# Shaping a minibinder against a DUF4019 protein

The target was a DUF4019 domain-containing protein from Paenibacillaceae: MRKSYLKEIVYTLLCGSVIIMSGCTATSTNGNVNNDQPMQRQSKISVEEAETLKELADVWANALKTRDGKPRYEMMSEQAKEKFKQEQIGRSGEDWNFIIGDSSPWVVDYEINMEGMTATITYLTETSEPAKYSMQETVTFIKEQDTFVVDTYQTIF

The starting design was a 66-residue minibinder: EPYYQFTEEDVERVREVMEKYFAGKRAGENEDDLEREAIRELPGIPPQVIENILAAGAIPPAAPPQ

Computed backbone of the complex, before any changes:
């Protein structure tokens, strides 16, 4: 299983102009620590919720690095689960499983940028040649009752 | 480097090529041969982009018309 004919080096991350302007300053329902209303932007999510979303996004991204889609499936809405099932049927047939990603290229690292309830994840992948590539995934969360779930995900290359 | 801008036609071709690739993989065909064929069937898309698509098993969105 060799992908030896690819020799391009991809320097992909040009998000230096991306300014993180929310998250840490979100107005929250926590009345003890930060009673002051943030002056910059009003967030619709609390600081605690933003931290929870970041942790879920990390689980989502790490699942690709470990090539195990089960943690992703378990945090999906029904819509996202159906999409995932169809993708896995395409990969492994009607007796589908939770294996995602590939042994080459594989995920070496990732960076997560949170904006509200949207995670933008930039993956760095490598081959044994070595060559480095990048791809970017956008993951949207929604709140179902008292739980956050992934409702949509989409990758650009 | 900016990400590849897929046209609607690109997306349709990728879907077809990906279906063939995974069908061959399930049938036990040589994976290197399958990858070379996928690259050959998607001229104009960089090979590294194709490799990431196949590894992710994901269909890219079409870029808005410009």
């Amino acid at each position: 299983m060799r992908k030896s004919y690819l020799k391009e080096i991809v320097y992909t991350l040009l998000c230096g102009s991306v300014i993180i302007m929310s998250g840490c300053t979100a107005t929250s329902t926590n009345g003890n620590v930060n009673n002051d209303q943030p002056m910059q932007r009003q967030s619709k999510i609390s600081v605690e919720e933003a931290e929870t979303l970041k942790e879920l996004a990390d689980v989502w991204a790490n699942a690709l690095k470990t090539r195990d889609g089960k943690p992703r499936y378990e945090m999906m809405s029904e819509q996202a689960k159906e999409k995932f099932k169809q993708e896995q049927i395409g990969r492994s047939g009607e007796d589908w499983n939770f294996i995602i990603g590939d042994s080459s290229p594989w995920v070496v690292d990732y960076e997560i940028n949170m904006e509200g309830m949207t995670a933008t994840i930039t993956y760095l992948t490598e081959t044994s040649e070595p060559a480095k590539y990048s791809m970017q995934e956008t993951v949207t969360f929604i709140k179902e009752q008292d739980t956050f779930v992934v409702d949509t995900y989409q990758t650009i290359f | 480097e900016p990400y590849y801008q897929f046209t609607e036609e690109d997306v349709e071709r990728v879907r077809e090529v990906m279906e063939k690739y995974f069908a061959g993989k399930r049938a036990g065909e040589n994976e290197d041969d399958l990858e070379r064929e996928a690259i050959r069937e998607l001229p104009g898309i960089p090979p590294q982009v194709i490799e990431n698509i196949l590894a992710a098993g994901a269909i890219p969105p079409a870029a808005p018309p410009q």

The site spanned target strands bearing T125, Y133, M135, Q136 and I156, the terminal F157, a loop from G101 to P105, and a helical stretch around R91. The binder met it mainly with its third helix, assisted by its first helix and both tails. Every structure and binding effect described here came from a predictive model's assessment of the interface, and none was measured.

## 1. Positions 3, 55 and 56

The first mutant combined Y to L at position 3, A to F at position 55 and A to T at position 56. It ranked level with the starting design, which remained the working design.

The binder's Y3 had rested against target M135, Q136, I156 and F157, whereas leucine only grazed F157. Meanwhile the binder shifted, its F55 reached a largely nonpolar patch including target L64, V107 and M135, and its T56 added contact with M135. Gains on the helix may have offset losses on the tail.

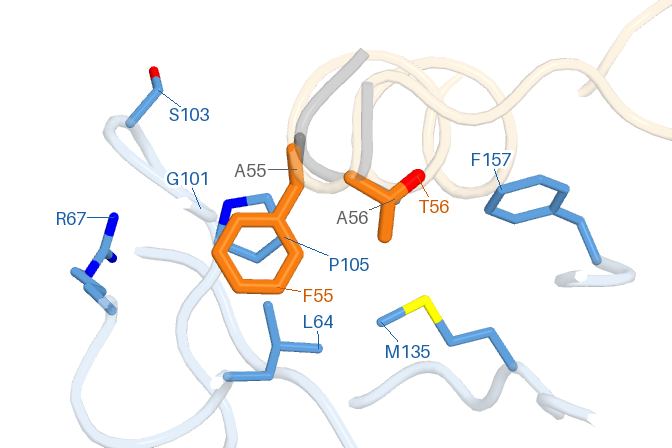
A to F at 55 and A to T at 56 near target L64, P105, M135 and F157, with old side chains gray, new ones orange and target residues blue. Here and below, any dashes link polar atoms that lie close in one sampled model; the text follows the consensus of the predictions, so the two can differ.

## 2. Position 6

Replacing F with I at position 6 was predicted to be very harmful. The model could no longer place the binder reliably. This loop phenylalanine had only brushed target F157, so its contacts did not explain the loss.

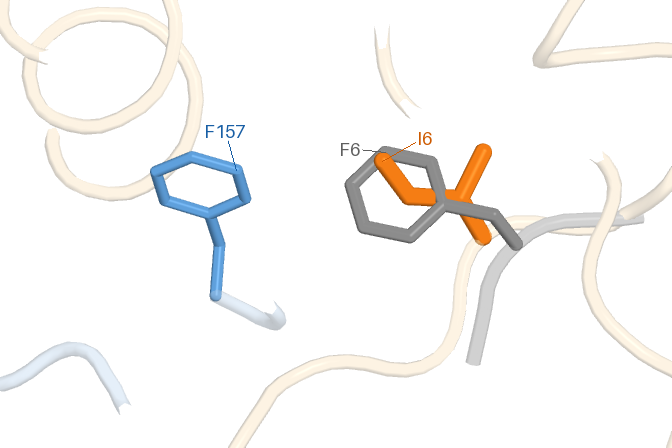
F to I at 6 beside target F157, with the mutant laid onto the earlier pose.

## 3. Position 22

With F to Y at position 22, predicted affinity was far lower. The phenylalanine, on the first helix, had lain against target R91. Tyrosine kept that contact and added a hydrogen bond to R91, but the binder moved. Accommodating the hydroxyl may have cost more than the bond returned.

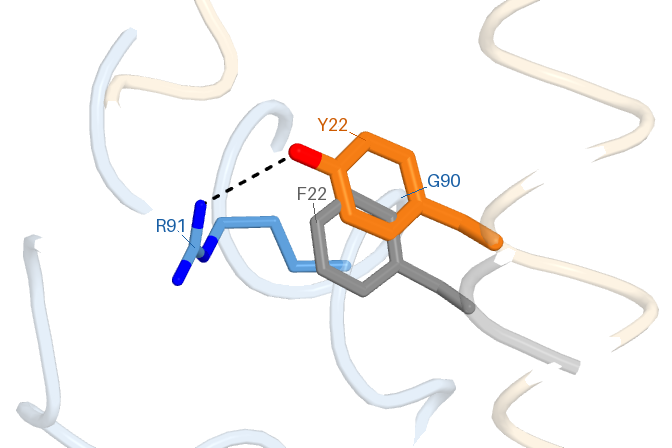
F to Y at 22 beside target G90 and R91.

## 4. Position 55

A to M at position 55 was expected to enhance affinity, and this mutant became the working design.

The alanine, on the third helix, had touched target D102 and P105 and made a backbone hydrogen bond to R91. In a shifted pose, methionine kept only P105 from that set but reached target G101 and M135. Its long, flexible, nonpolar side chain probably filled space that alanine left empty.

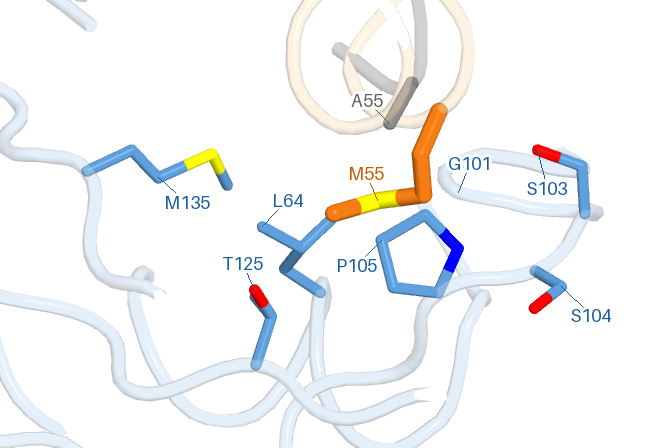
A to M at 55 among target L64, G101, P105 and M135.

## 5. Positions 2, 4 and 26

Next came P to E at position 2, Y to D at position 4 and R to Y at position 26. The mutant ranked far worse, and no dependable complex emerged.

In the working design, binder P2 had no lasting target contact, Y4 formed a backbone hydrogen bond with target F157, and R26 bonded to the backbone of target G90. Losing arginine's reach and hydrogen-bond donors could have mattered, as could the added negative charge on the tail.

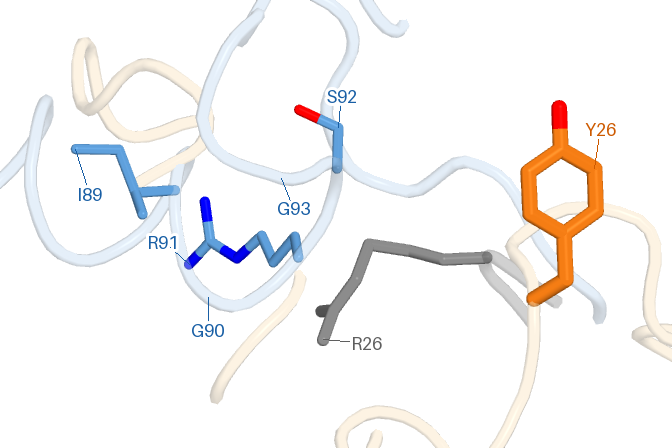
R to Y at 26 near target G90, R91 and S92.

## 6. Positions 31, 35 and 48

This mutant carried E to D at position 31, E to L at position 35 and Q to H at position 48. It ranked better, and all three replacements entered the working design.

The two glutamates on the second helix had skimmed target S103 and S104, and their successors made no steady contact. On the third helix, H48 lay against target Y133, as glutamine had. Binder M55 also gained contact with target L64 and D102, while binder A56 lost a backbone bond to R91. A ring facing Y133 or less negative charge near D102 might have helped, but no replacement was tested alone.

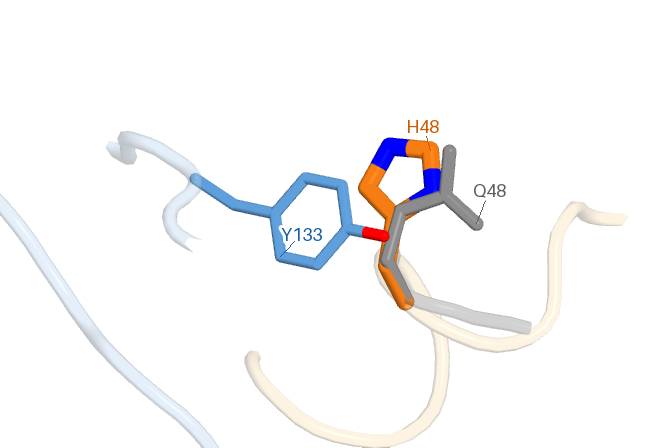
Q to H at 48 beside target Y133.

## 7. Position 51

E to Y at position 51 was expected to reduce affinity sharply. Tyrosine kept this third-helix position's contact with target P105 and added Y133, but the pose changed. Binder Y3 left target M135 and Q136, and binder N52 lost its hydrogen bond to target T125. New bonds from binder Y21 and K25 to target D102 apparently could not compensate.

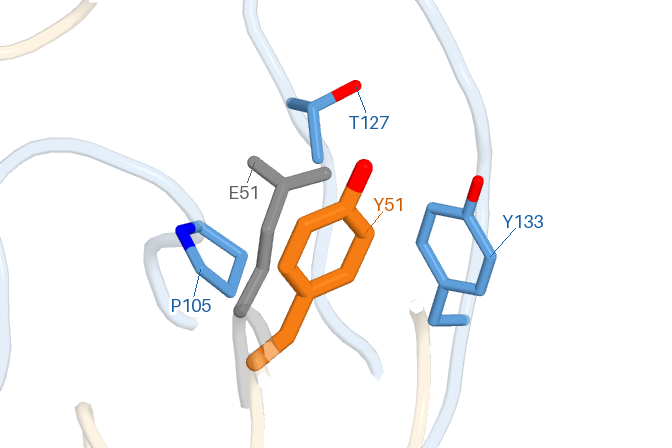
E to Y at 51 among target P105, T127 and Y133.

## 8. Positions 4, 49 and 52

Together, Y to H at position 4, V to T at position 49 and N to Q at position 52 were predicted to be harmless, though no improvement, and were left behind.

Binder H4 preserved the backbone bond to target F157, which needs no particular side chain, and T49 touched F157 as lightly as valine had. Binder Q52 retained the hydrogen bond to target T125 and added bonds to the backbone of Y133 and S134. The longer amide seemed able to do the same job.

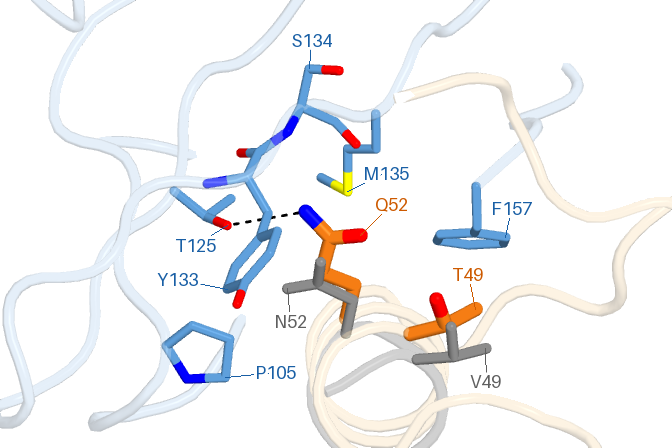
N to Q at 52 and V to T at 49 near target T125, Y133, S134 and F157.

## 9. Positions 3, 4 and 59

Predicted affinity was essentially unchanged by Y to F at position 3, Y to H at position 4 and I to L at position 59, so the working design stood. Binder F3 covered the same target residues as tyrosine, and H4 again held the backbone bond. Binder L59 came just within reach of target T155, where isoleucine had made no steady contact.

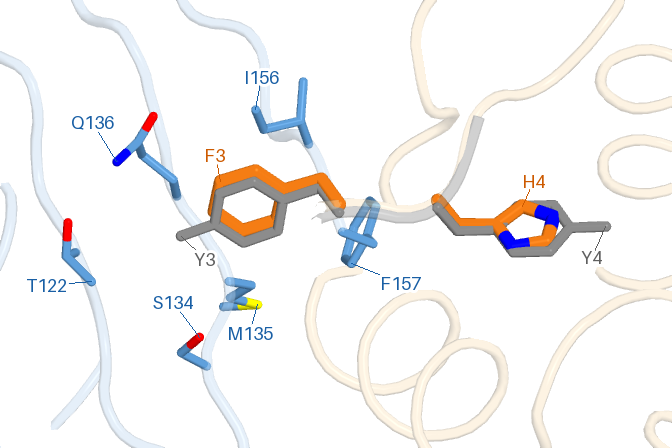
Y to F at 3 and Y to H at 4 near target M135, Q136, I156 and F157.

## 10. Position 3

On its own, Y to F at position 3 ranked about the same and was not adopted. The ring still met target M135, Q136, I156 and F157, suggesting that the hydroxyl contributed little.

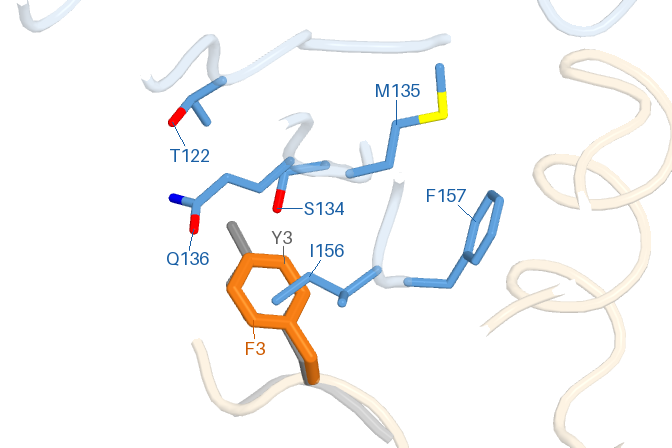
Y to F at 3 against target M135, Q136, I156 and F157.

## 11. Position 35

L to Q at position 35 made no appreciable difference to predicted affinity, and leucine stayed. Glutamine skimmed target S104 and P105, where leucine had no regular partner. Leucine's greasiness was therefore unlikely to explain the sixth mutant's gain.

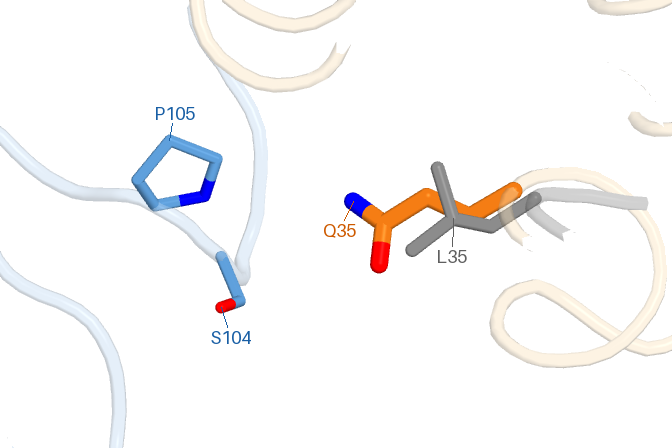
L to Q at 35 near target S104 and P105.

## 12. Positions 3, 56 and 59

A mutant with Y to F at position 3, A to T at position 56 and I to L at position 59 ranked alongside the working design without displacing it. Binder F3 preserved the ring contacts, and L59 stayed clear of the target. Binder T56 kept target M135 but lost F157, and M55 slipped off target L64, at little apparent cost.

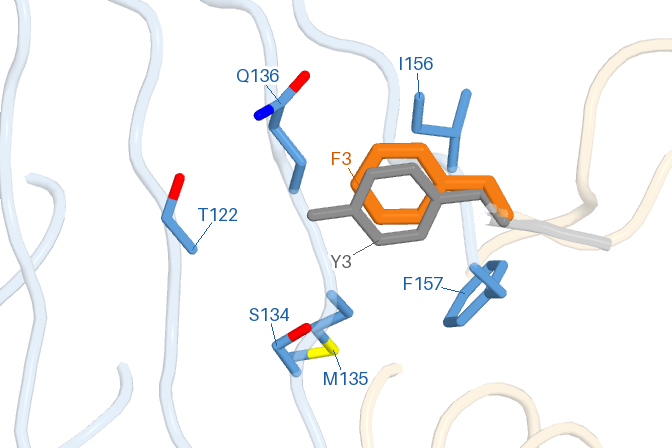
Y to F at 3 near target M135, Q136, I156 and F157.

## 13. Positions 22, 49 and 55

F to W at position 22, V to H at position 49 and M to S at position 55 were jointly predicted to be very harmful. The model found no convincing placement for the binder.

Serine was too short to reproduce methionine's contacts with target L64, P105 and M135. Tryptophan added bulk where phenylalanine had met target R91, and histidine replaced a valine at the edge of target F157. Any of these could have contributed.

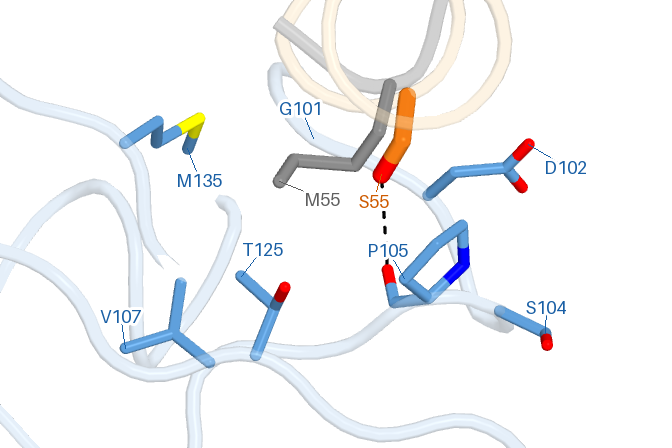
M to S at 55 near target G101, D102, P105 and M135.

## 14. Position 56

A to T at position 56, taken alone, was predicted to be harmless but brought no gain, so alanine remained. Both residues nestled against target M135 and F157, which suggested room for a slightly larger side chain.

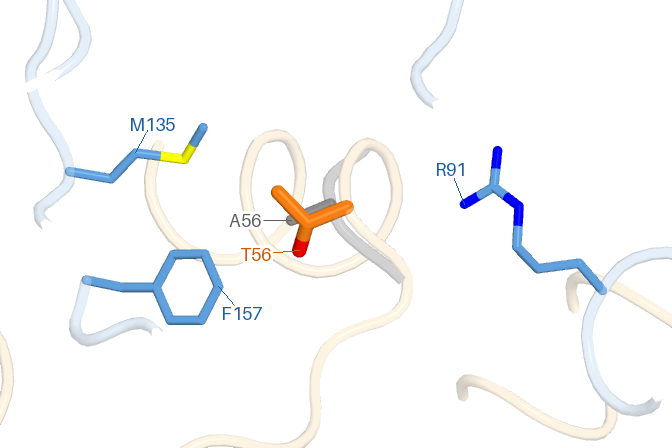
A to T at 56 near target R91, M135 and F157.

## 15. Position 3

Predicted affinity fell steeply with Y to V at position 3. Valine touched only target F157, giving up M135, Q136 and I156, and binder P61 also lost I156. A short, branched side chain seemed unable to span this strand surface. Leucine had lost similar contacts in the first mutant, where the accompanying replacements may have masked the cost.

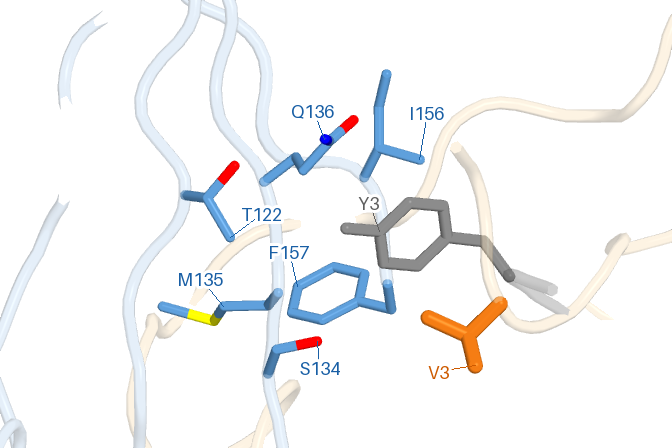
Y to V at 3 near target M135, Q136, I156 and F157.

## 16. Positions 26, 51 and 52

The combination of R to N at position 26, E to H at position 51 and N to I at position 52 ranked far worse.

Binder N26 lost arginine's bond to target G90, and I52 had no polar group to bond with target T125. Binder H51 spread onto target T125, T127 and Y133, while the pose shifted and binder Y3 left M135, Q136 and I156. This echoed the earlier ring at position 51, although the blame could not be apportioned.

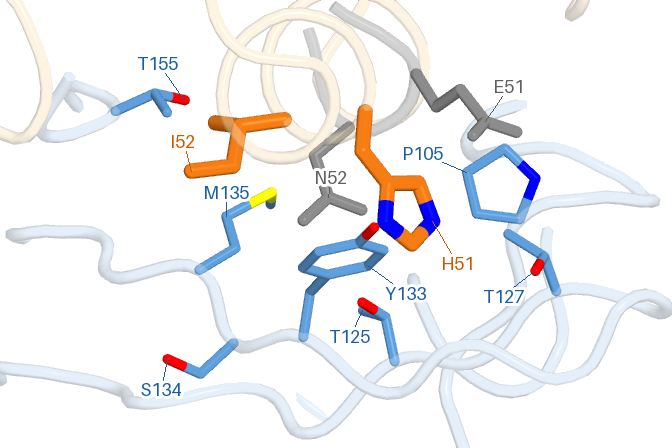
N to I at 52 and E to H at 51 near target P105, T125, Y133 and M135.

## 17. Positions 6, 22 and 61

F to W at position 6, F to S at position 22 and P to M at position 61 were expected to reduce affinity greatly.

Binder W6 gained closer contact and a hydrogen bond with target F157. However, S22 scarcely reached target R91, and M61 kept target Q154 but lost I156. Binder M55 also lost its backbone bond to R91. Removing the ring at 22 or the rigid proline at 61 plausibly outweighed the gain.

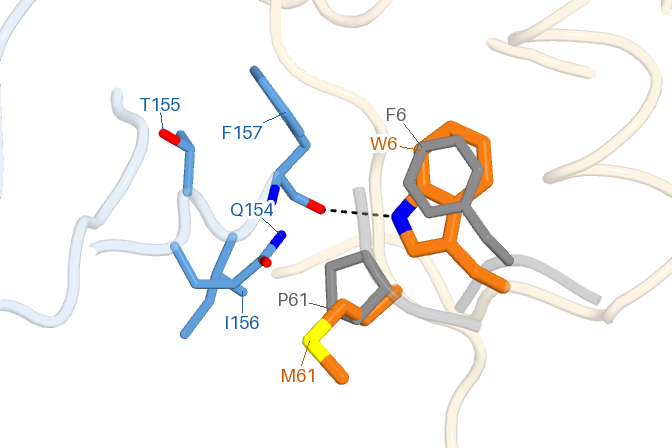
P to M at 61 and F to W at 6 near target Q154, I156 and F157.

## 18. Position 3

With Y to H at position 3, predicted affinity was lower. Histidine held target Q136, I156 and F157 but missed M135, and binder P61 again lost I156. This smaller, more polar ring appeared to be only a partial substitute, consistent with a milder loss than valine's.

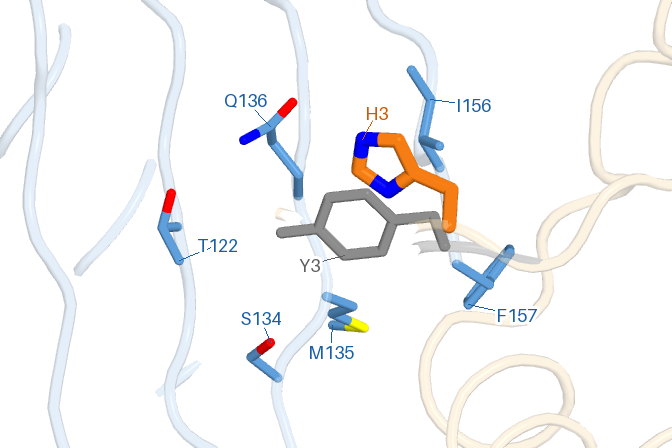
Y to H at 3 near target M135, Q136, I156 and F157.

## 19. Position 52

N to R at position 52 ranked far worse. Arginine still lay against target M135 and F157 and bonded to the S134 backbone, but it lost both the hydrogen bond and the packing with T125. A long, charged side chain probably fitted poorly where the neutral amides had reached that threonine.

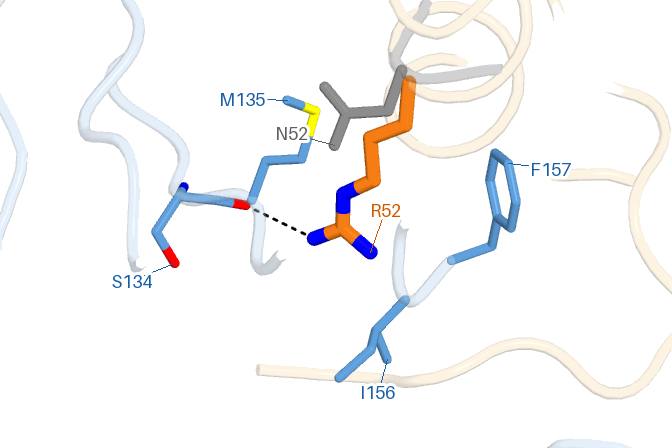
N to R at 52 near target S134, M135 and F157, with the old binder laid onto the new pose.

## What the predictions favored

The best design was the sixth mutant, carrying E to D at position 31, E to L at position 35, Q to H at position 48 and A to M at position 55. It ranked far better than the start, with a confidently modelled interface.

Its sequence was: EPYYQFTEEDVERVREVMEKYFAGKRAGENDDDLLREAIRELPGIPPHVIENILMAGAIPPAAPPQ

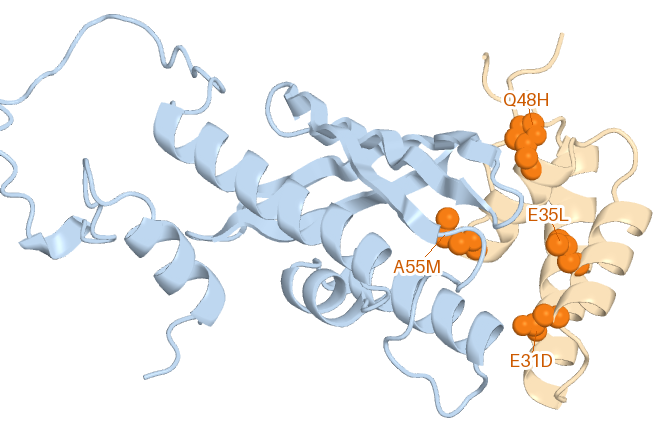
The final complex, with the target pale blue, the binder pale orange and side chains that differ from the start as orange spheres.

The predictions favored a binder that covered the nonpolar surface around target M135 and F157. At binder position 55, that meant a long hydrophobic side chain reaching target P105 and M135, with methionine giving the only gain traced to a single replacement. Position 3 preferred tyrosine or phenylalanine, and position 52 a neutral amide able to hydrogen-bond with target T125. Alanine or threonine suited position 56.

Around that core, the favored design kept binder F22 against target R91, R26 bonded to target G90, H48 against target Y133, and I53, P60 and P61 along the target's end. The individual importance of these was less certain for all but F22, which did not tolerate even an added hydroxyl.

The predictions argued against valine or histidine at position 3, isoleucine at 6, tyrosine at 22, rings at 51 and arginine at 52. New contacts were a poor bargain when they came with the loss of the binder's hold on target T125 and M135.